# Side-chain swaps in a minibinder against a DUF305 protein

A helical glutamate, ringed by polar binder side chains, marks this site on the target, a DUF305 domain-containing protein from Pseudomonadota. The starting design is a 63-residue minibinder that meets it with two helices.

Target sequence: MLSHKTFWPALVASVLTLPVLAQDANHAHGSAEPAPHSAHASHASATDGHANEADSTRAYRAANDRMHAGMDTGFTGNADVDFARGMIPHHQGAIDMAKIQLQYGSDPQLRKLAEEVIAAQEQEIAFLQQWLERNGAAKP

Starting binder: GPSMTEILYLKNLEDYKEMMADLRAKGPSDDNNDRIESLARIYDLTKRKLDADLAQRAKEAGQ

That glutamate is target Glu122, approached by binder Asn12, Tyr16, Thr46 and Lys49. All structures and binding outcomes here are predicted, not measured. Each variant makes swaps in the baseline, the best binder so far.

## Variant 1: p.Thr5Val + p.Leu8Phe

On binder helix 1, Thr5 touches target Ala126 and hydrogen-bonds to Gln129, while binder Leu8 rests on target Ile125. The model reports improved binding, and both swaps enter the baseline. Val5 lies against target Ala126, Gln129 and Gln130, and Phe8 spans target Glu122 and Ile125. Broader packing may explain the gain.

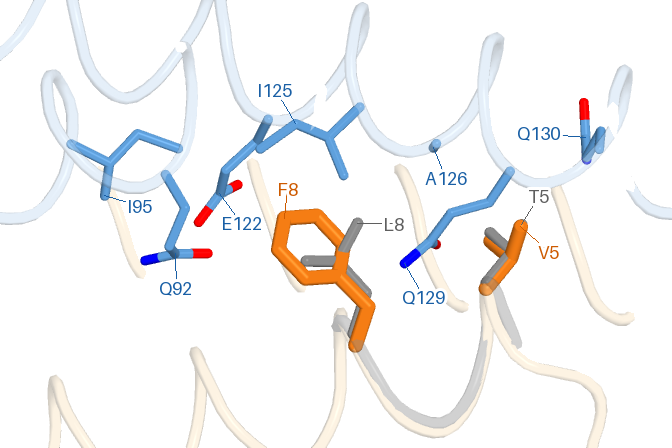
The p.Thr5Val + p.Leu8Phe swaps (old side chains gray, new orange) beside target Glu122, Ile125, Ala126 and Gln129 (blue). Only one of the repeated predictions is pictured each time, with dashes for its possible hydrogen bonds; a bond that most other predictions lack is treated as absent in the text.

## Variant 2: p.Val5Thr + p.Glu18Arg + p.Leu39Lys + p.Thr46Asp

Binder Val5 sits by target Ala126, Leu39 contacts target Leu102, Thr46 hydrogen-bonds to target Glu122, and Glu18 has no partner. Against the baseline, predicted binding is far inferior. No reliable complex emerges. Plausible causes are a charge against the nonpolar leucine and an acid facing the glutamate.

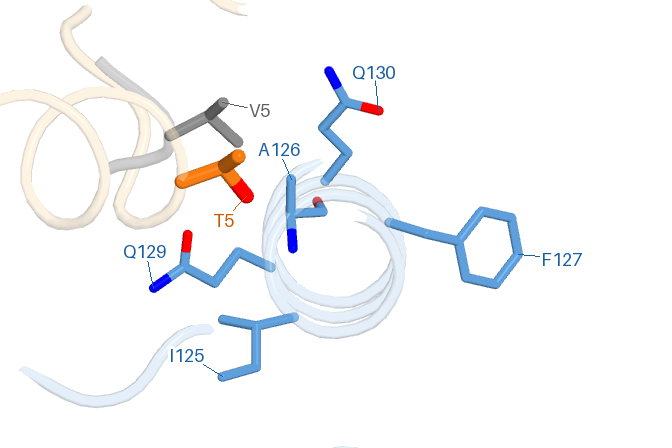
The p.Val5Thr swap, laid onto the earlier pose, near target Ala126, Gln129 and Gln130.

## Variant 3: p.Lys17Glu + p.Ala21Glu

Binder Lys17 and Ala21, on helix 1, make no lasting target contact. The swaps leave the modelled hold about as it was, so the baseline stays. Neither glutamate finds a partner, which probably explains the tolerance.

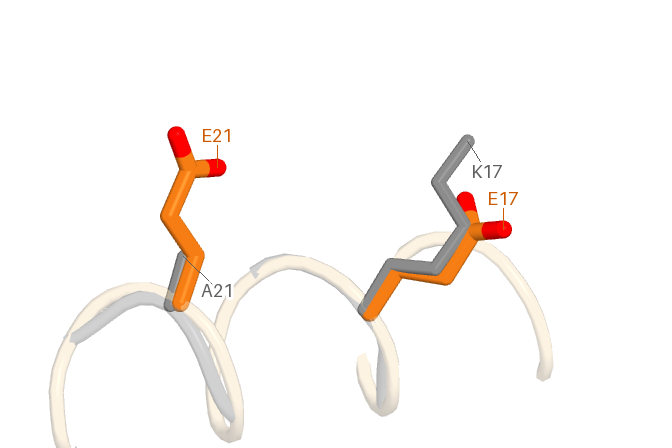
The p.Lys17Glu + p.Ala21Glu swaps, with no target residue close enough to draw.

## Variant 4: p.Phe8Val + p.Asp34Glu + p.Arg41Glu + p.Lys49Arg

Binder Phe8 covers target Ile125, while helix 2 residues Asp34, Arg41 and Lys49 form salt bridges with target Arg111, Glu115 and Glu122, respectively. Predicted affinity turns out much lower. The binder cannot be placed with confidence. Charge reversal opposite target Glu115 and loss of the ring are both suspects.

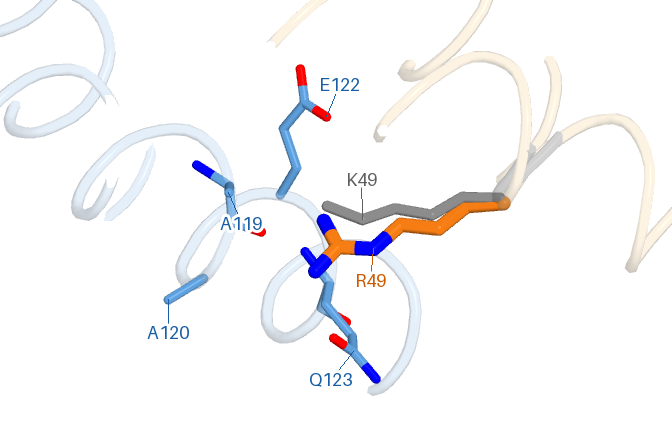
The p.Lys49Arg swap, laid onto the earlier pose, near target Ala119 and Glu122.

## Variant 5: p.Val5Thr + p.Lys17Glu

Binder Val5 touches target Ala126, Gln129 and Gln130, while Lys17 is free. The pair stabilizes the modelled complex and joins the baseline. Thr5 regains its hydrogen bond to target Gln129, and Glu17 stays unpaired. Threonine offers valine's shape plus a hydroxyl, which may suit this polar patch. The reversal also hints that Phe8 drove the first gain.

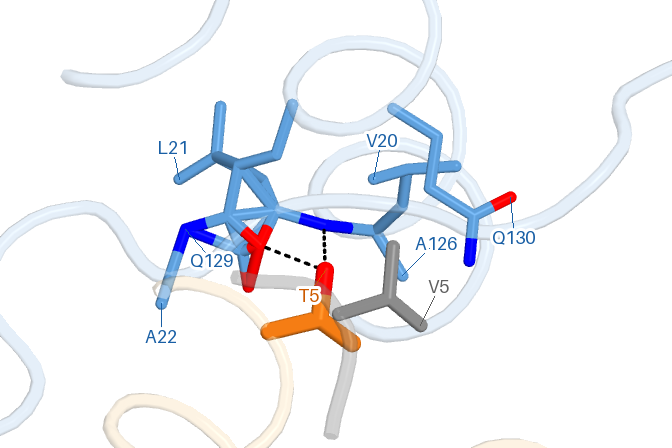
The p.Val5Thr swap beside target Ala126, Gln129 and Gln130.

## Variant 6: p.Met4Ala + p.Tyr16Leu + p.Lys49Gln + p.Arg57Lys

Binder Met4 grazes target Gln129, Tyr16 and Lys49 bond to target Glu122, and Arg57 pairs with target Glu133. Model output shows severely impaired binding. Leu16 rests on target Lys99 but has no hydroxyl to offer, Gln49 trades a salt bridge for a hydrogen bond, and Lys57 disengages. Poorer pairing around target Glu122 likely contributes.

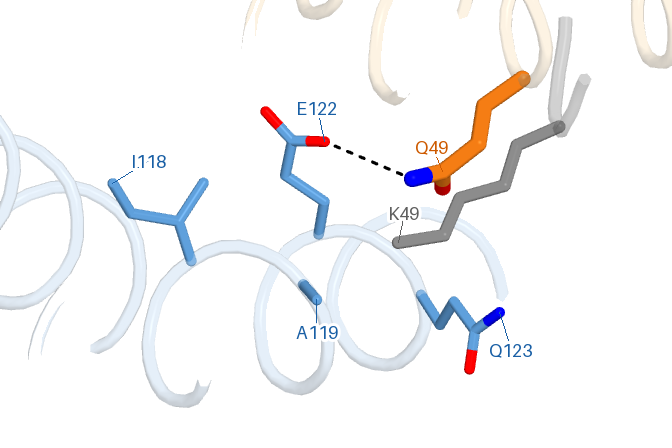
The p.Lys49Gln swap beside target Ala119 and Glu122.

## Variant 7: p.Arg24Ile + p.Asn33Asp + p.Asp34Asn + p.Asp53Tyr

Binder Arg24 and Asn33 lack steady partners, Asp34 pairs with target Arg111, and Asp53 hydrogen-bonds to target Gln130. Predicted binding proves superior to the baseline, and all four swaps carry forward. In a shifted pose, Ile24 reaches target Leu18 and Pro19, Tyr53 lies on target Gln130, Asn34 touches target Arg111 without a salt bridge, and Asp33 is free. Added nonpolar contact may help, as may new hydrogen bonds from binder Asp31 and Arg35 to target Ser106, but no swap is isolated.

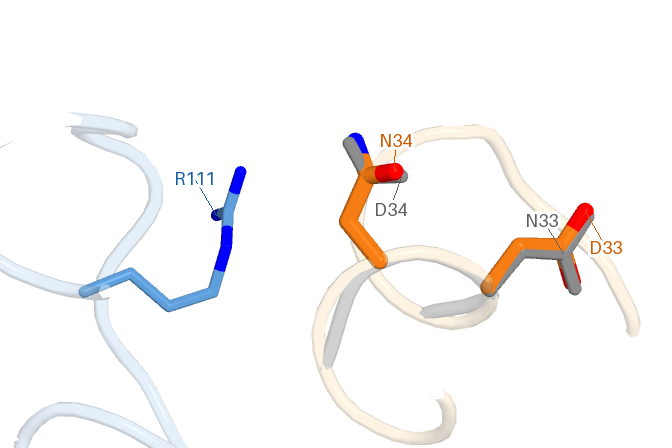
The p.Asn33Asp + p.Asp34Asn swaps near target Arg111.

## Variant 8: p.Phe8Ala + p.Asp15Ala

Binder Phe8 covers target Glu122 and Ile125, and Asp15 forms a salt bridge with target Lys99. The swaps leave the predicted hold far looser. Ala8 only brushes target Gln129, and Ala15 scarcely reaches target Lys99. Methyl groups seem unable to replace the lost packing and charge.

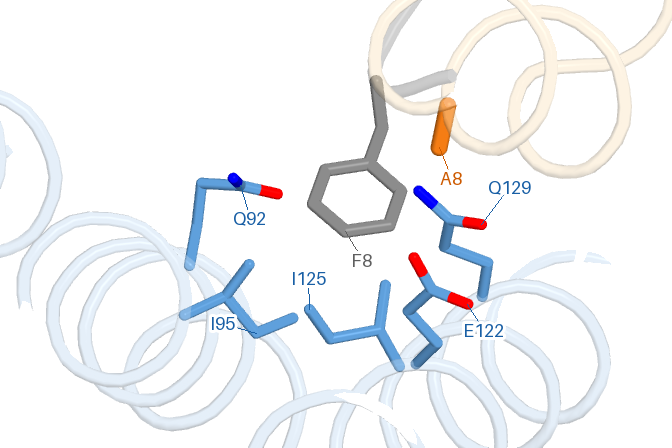
The p.Phe8Ala swap near target Glu122, Ile125 and Gln129.

## Variant 9: p.Leu23Ile + p.Tyr53Phe

Binder Leu23 skims target Gln103, and Tyr53 leans on target Gln130. Computed affinity is essentially unchanged, and neither swap is kept. Ile23 remains peripheral, while Phe53 preserves the ring contact, suggesting that the tyrosine hydroxyl matters little.

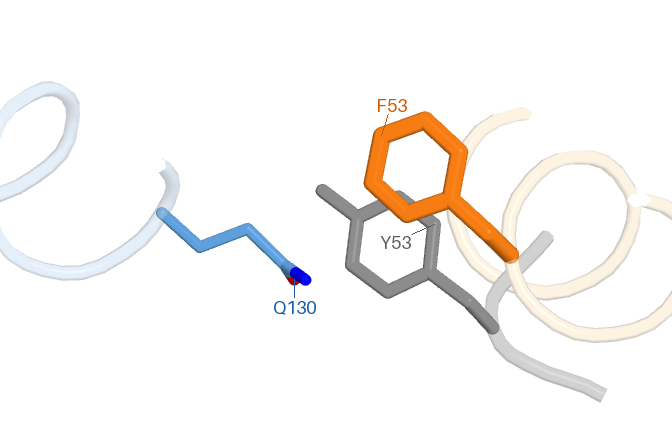
The p.Tyr53Phe swap beside target Gln130.

## Variant 10: p.Pro2Lys + p.Asn12Lys + p.Asp44Asn + p.Arg57Lys

Binder Asn12 hydrogen-bonds to target Lys99 and Glu122. Binder Asp44 touches target Leu11, Arg57 pairs with target Glu133, and Pro2 is free. The set strongly destabilizes the predicted complex. Lys12 puts positive charge beside target Lys99, and the other new side chains find no partner. Replacing a neutral bridging amide with a repelling charge probably contributes.

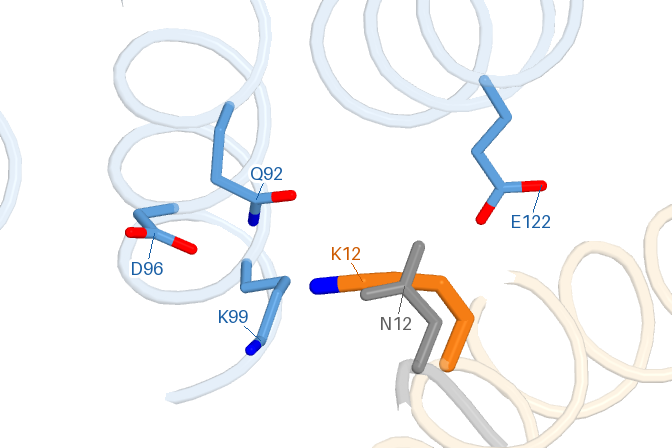
The p.Asn12Lys swap near target Lys99 and Glu122.

## Variant 11: p.Met4Arg + p.Leu23Gln

Binder Met4 and Leu23 lightly touch target Gln129 and Gln103, respectively. The model returns roughly unaltered binding, and the baseline stands. Arg4 hydrogen-bonds to the backbone of target Lys139 and Pro140, and Gln23 to that of target Gln103. Such peripheral bonds may gain little over bonds to water.

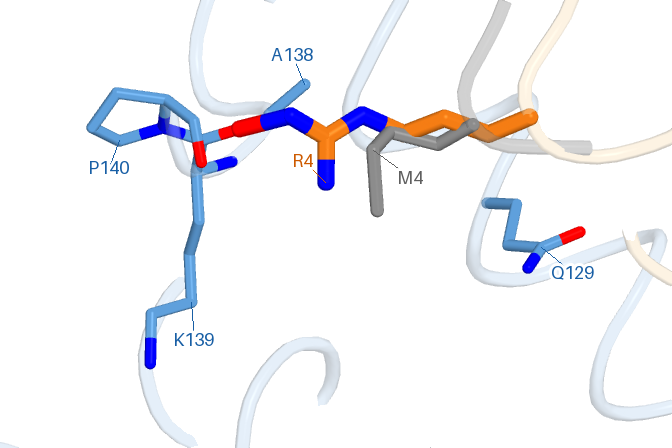
The p.Met4Arg swap near target Gln129, Lys139 and Pro140.

## Variant 12: p.Phe8Leu + p.Arg48Val

Binder Phe8 lies across target Glu122 and Ile125, while Arg48 just reaches target Trp8. Set against the baseline, modelled binding is inferior. Leu8 contacts target Ile125 and Ala126 but leaves the glutamate, and Val48 touches nothing steadily. This fits a preference for phenylalanine, though the second swap may share the cost.

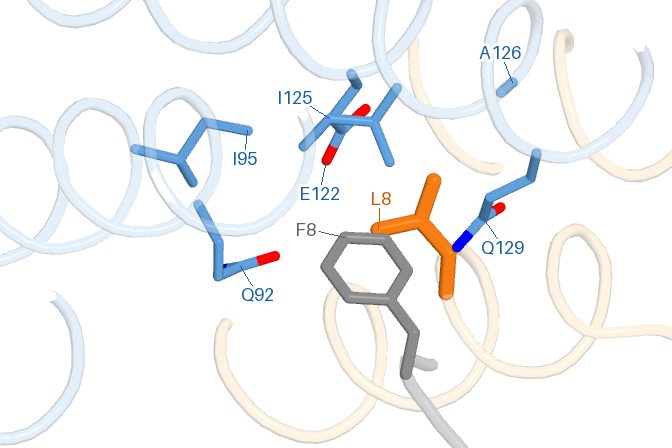
The p.Phe8Leu swap near target Glu122, Ile125 and Ala126.

## Variant 13: p.Asn12Leu + p.Met19Glu + p.Ala21Lys + p.Lys49Trp

Binder Asn12 and Lys49 both engage target Glu122, Met19 lies along target Lys99 and Gln103, and Ala21 is free. The expected hold becomes much looser. With no dependable pose, the cause is uncertain, but leucine and tryptophan would probably leave the target glutamate short of polar partners.

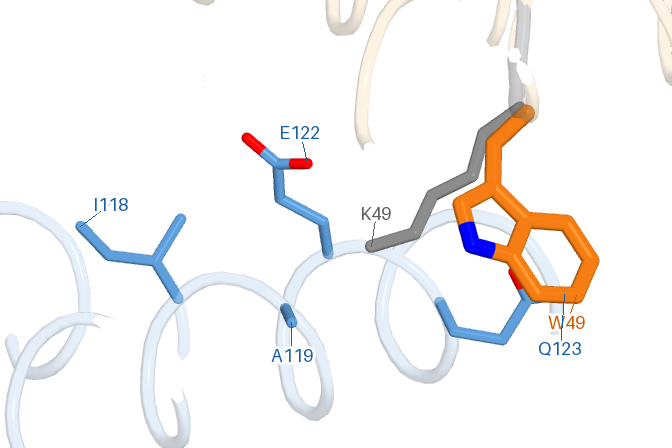
The p.Lys49Trp swap, laid onto the earlier pose, near target Ala119 and Glu122.

## Variant 14: p.Asp31Pro + p.Arg41Gln

Binder Asp31 hydrogen-bonds to target Ser106, and Arg41 touches target Trp8 while pairing with Glu115. Predicted affinity comes out far lower. Neither replacement holds a contact, and binder Arg35 leaves target Tyr104 for the like-charged Arg111. The lost salt bridge and disturbed loop contacts may both matter.

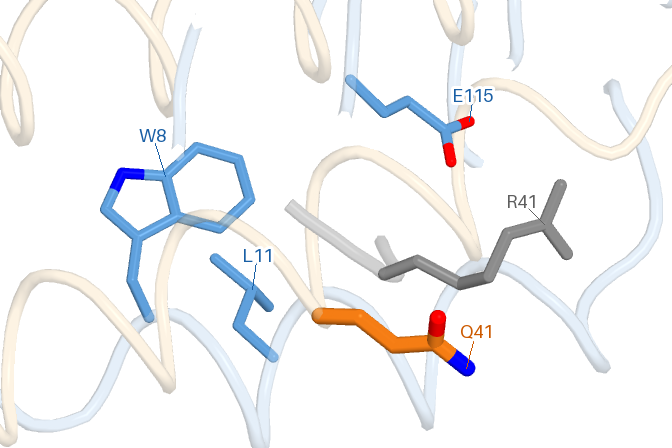
The p.Arg41Gln swap near target Trp8, Leu11 and Glu115.

## Variant 15: p.Tyr9Ser + p.Ala25Arg

Binder Tyr9 rests on target Ala126, and Ala25 grazes target His29. The pair greatly destabilizes the computed complex. Both contacts vanish, and binder Lys49 loses its salt bridge to target Glu122 as the pose moves. The tyrosine's bulk may help seat the binder, although an effect of Arg25 cannot be excluded.

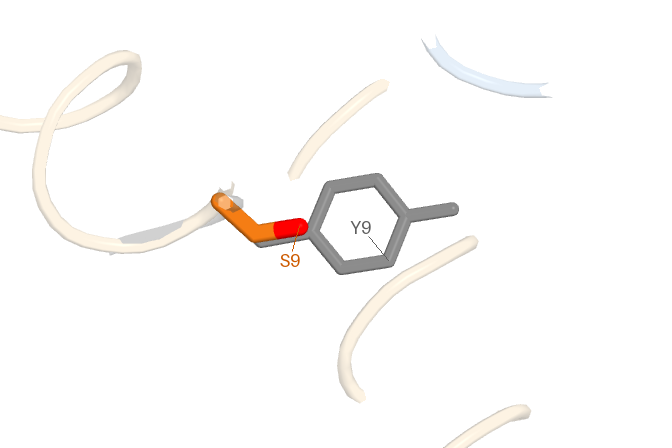
The p.Tyr9Ser swap, with no target residue close enough to draw.

## Variant 16: p.Thr5Val + p.Phe8Trp + p.Leu39Val + p.Arg57Glu

Binder Thr5, Phe8, Leu39 and Arg57 meet target Gln129, Ile125, Leu102 and Glu133, respectively. The model indicates sharply impaired binding. Trp8 keeps the ring contacts and hydrogen-bonds to target Gln92, and Val39 still reaches target Leu102. However, position 5 loses its hydrogen bond, position 57 its salt bridge, and binder Asn12 its bond to target Lys99. These losses may outweigh the new bond.

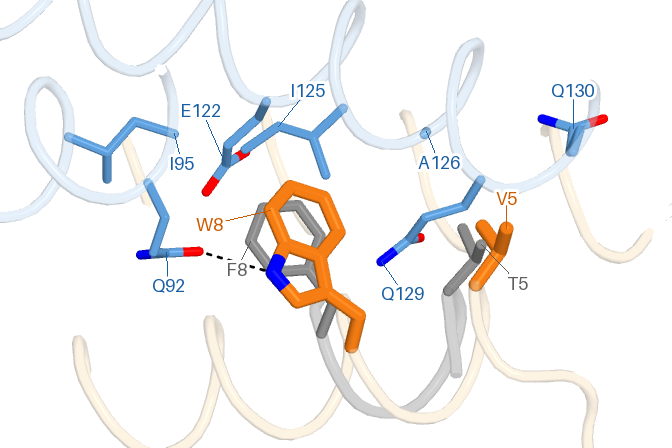
The p.Thr5Val + p.Phe8Trp swaps near target Gln92, Glu122, Ile125 and Gln130.

## Variant 17: p.Arg35Lys + p.Lys49Glu

Binder Arg35 hydrogen-bonds to target Ser106 and the backbone of Gln103, Tyr104 and Gly105. Binder Lys49 pairs with target Glu122. Predicted binding is inferior to the baseline. Lys35 keeps only part of that network, and Glu49 turns to target Gln123. Lysine lacks arginine's spread of hydrogen-bond donors, and the new acid is presumably repelled by target Glu122.

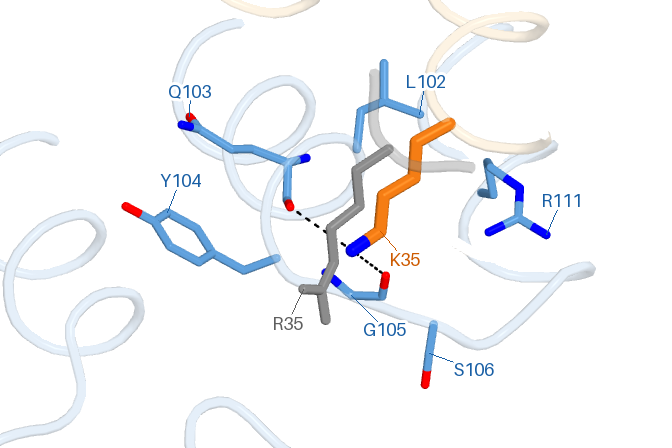
The p.Arg35Lys swap beside target Gln103, Tyr104, Gly105 and Ser106.

## Variant 18: p.Met19Asp + p.Ala25Phe + p.Arg35Lys + p.Tyr53Phe

Binder Met19 contacts target Lys99 and Gln103, Ala25 skims target His29, Arg35 grips target Gln103 through Ser106, and Tyr53 meets target Gln130. The swaps leave the modelled hold far looser. Asp19 hardly reaches target Lys99, Phe25 is unengaged, and Lys35 bonds only to target Gln103. Phe53 keeps its contact, so positions 19 and 35 are likelier causes.

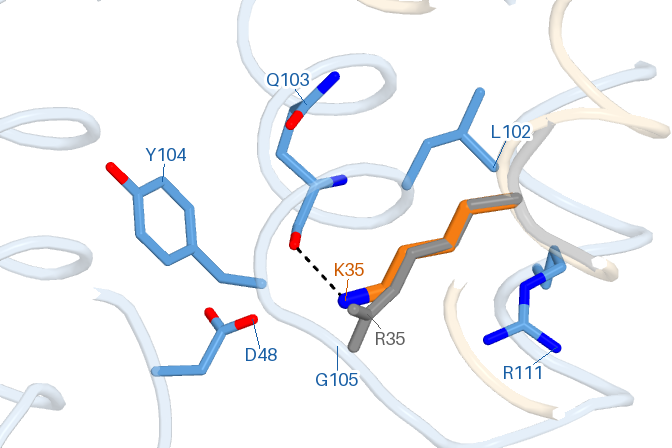
The p.Arg35Lys swap near target Leu102, Gln103 and Tyr104.

## Variant 19: p.Thr5Val + p.Asp15Ala + p.Asn34Glu + p.Arg35Lys

Binder Thr5 bonds to target Gln129, Asp15 pairs with target Lys99, Asn34 touches target Arg111, and Arg35 holds target Gln103 through Ser106. Expected affinity turns out much lower. Glu34 gains a salt bridge to target Arg111, but Ala15 forfeits one, and Val5 and Lys35 give up hydrogen bonds. The new charge pair apparently cannot compensate.

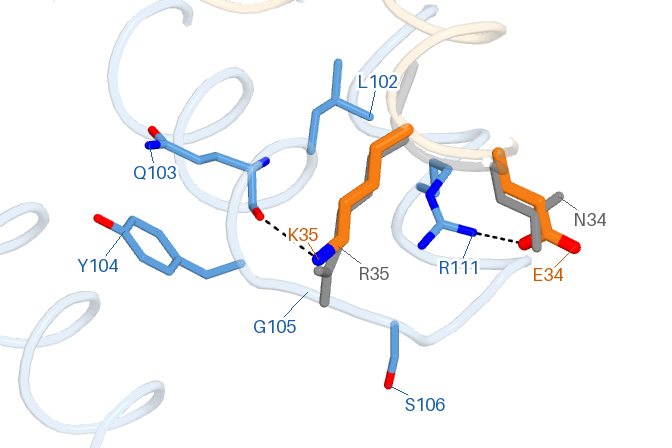
The p.Asn34Glu + p.Arg35Lys swaps near target Gln103, Ser106 and Arg111.

## The resulting design

Variant 7 is the best overall, with a confidently modelled interface and far better predicted binding than the start. It carries p.Leu8Phe + p.Lys17Glu + p.Arg24Ile + p.Asn33Asp + p.Asp34Asn + p.Asp53Tyr.

Final binder: GPSMTEIFYLKNLEDYEEMMADLIAKGPSDDNDNRIESLARIYDLTKRKLDAYLAQRAKEAGQ

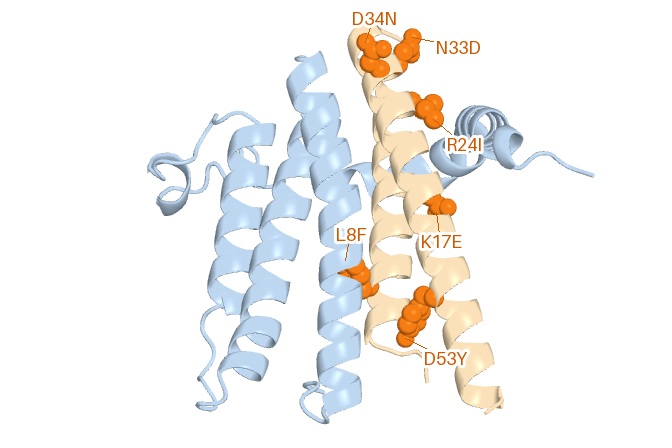
The final complex, with the target pale blue, the binder pale orange and side chains that differ from the start as orange spheres.

## What this target wants

Because swaps come in groups, preferences at single positions are inferences. The predictions favor a polar core, with binder Asn12, Tyr16, Thr46 and Lys49 around target Glu122. They also favor complementary charges: binder Asp15 opposite target Lys99, Arg41 opposite target Glu115, and Arg57 opposite target Glu133. For target Gln103 through Ser106, they prefer arginine at binder position 35, supported by Asp31.

Around this core, the favored packing comes from binder Phe8 on target Ile125, Thr5 and Tyr9 on target Ala126, Met19 along target Lys99, and Leu39 on target Leu102. A nonpolar side chain at binder position 24 and an aromatic ring at 53 also accompany better predicted binding, while positions 4, 17, 21 and 23 appear tolerant.

The predictions argue against shrinking the binder's aromatic residues, putting charge at positions 19 or 39, and facing target Lys99, Glu115 or Glu122 with like charge. They also disfavor buying a new peripheral bond at the expense of the existing polar network.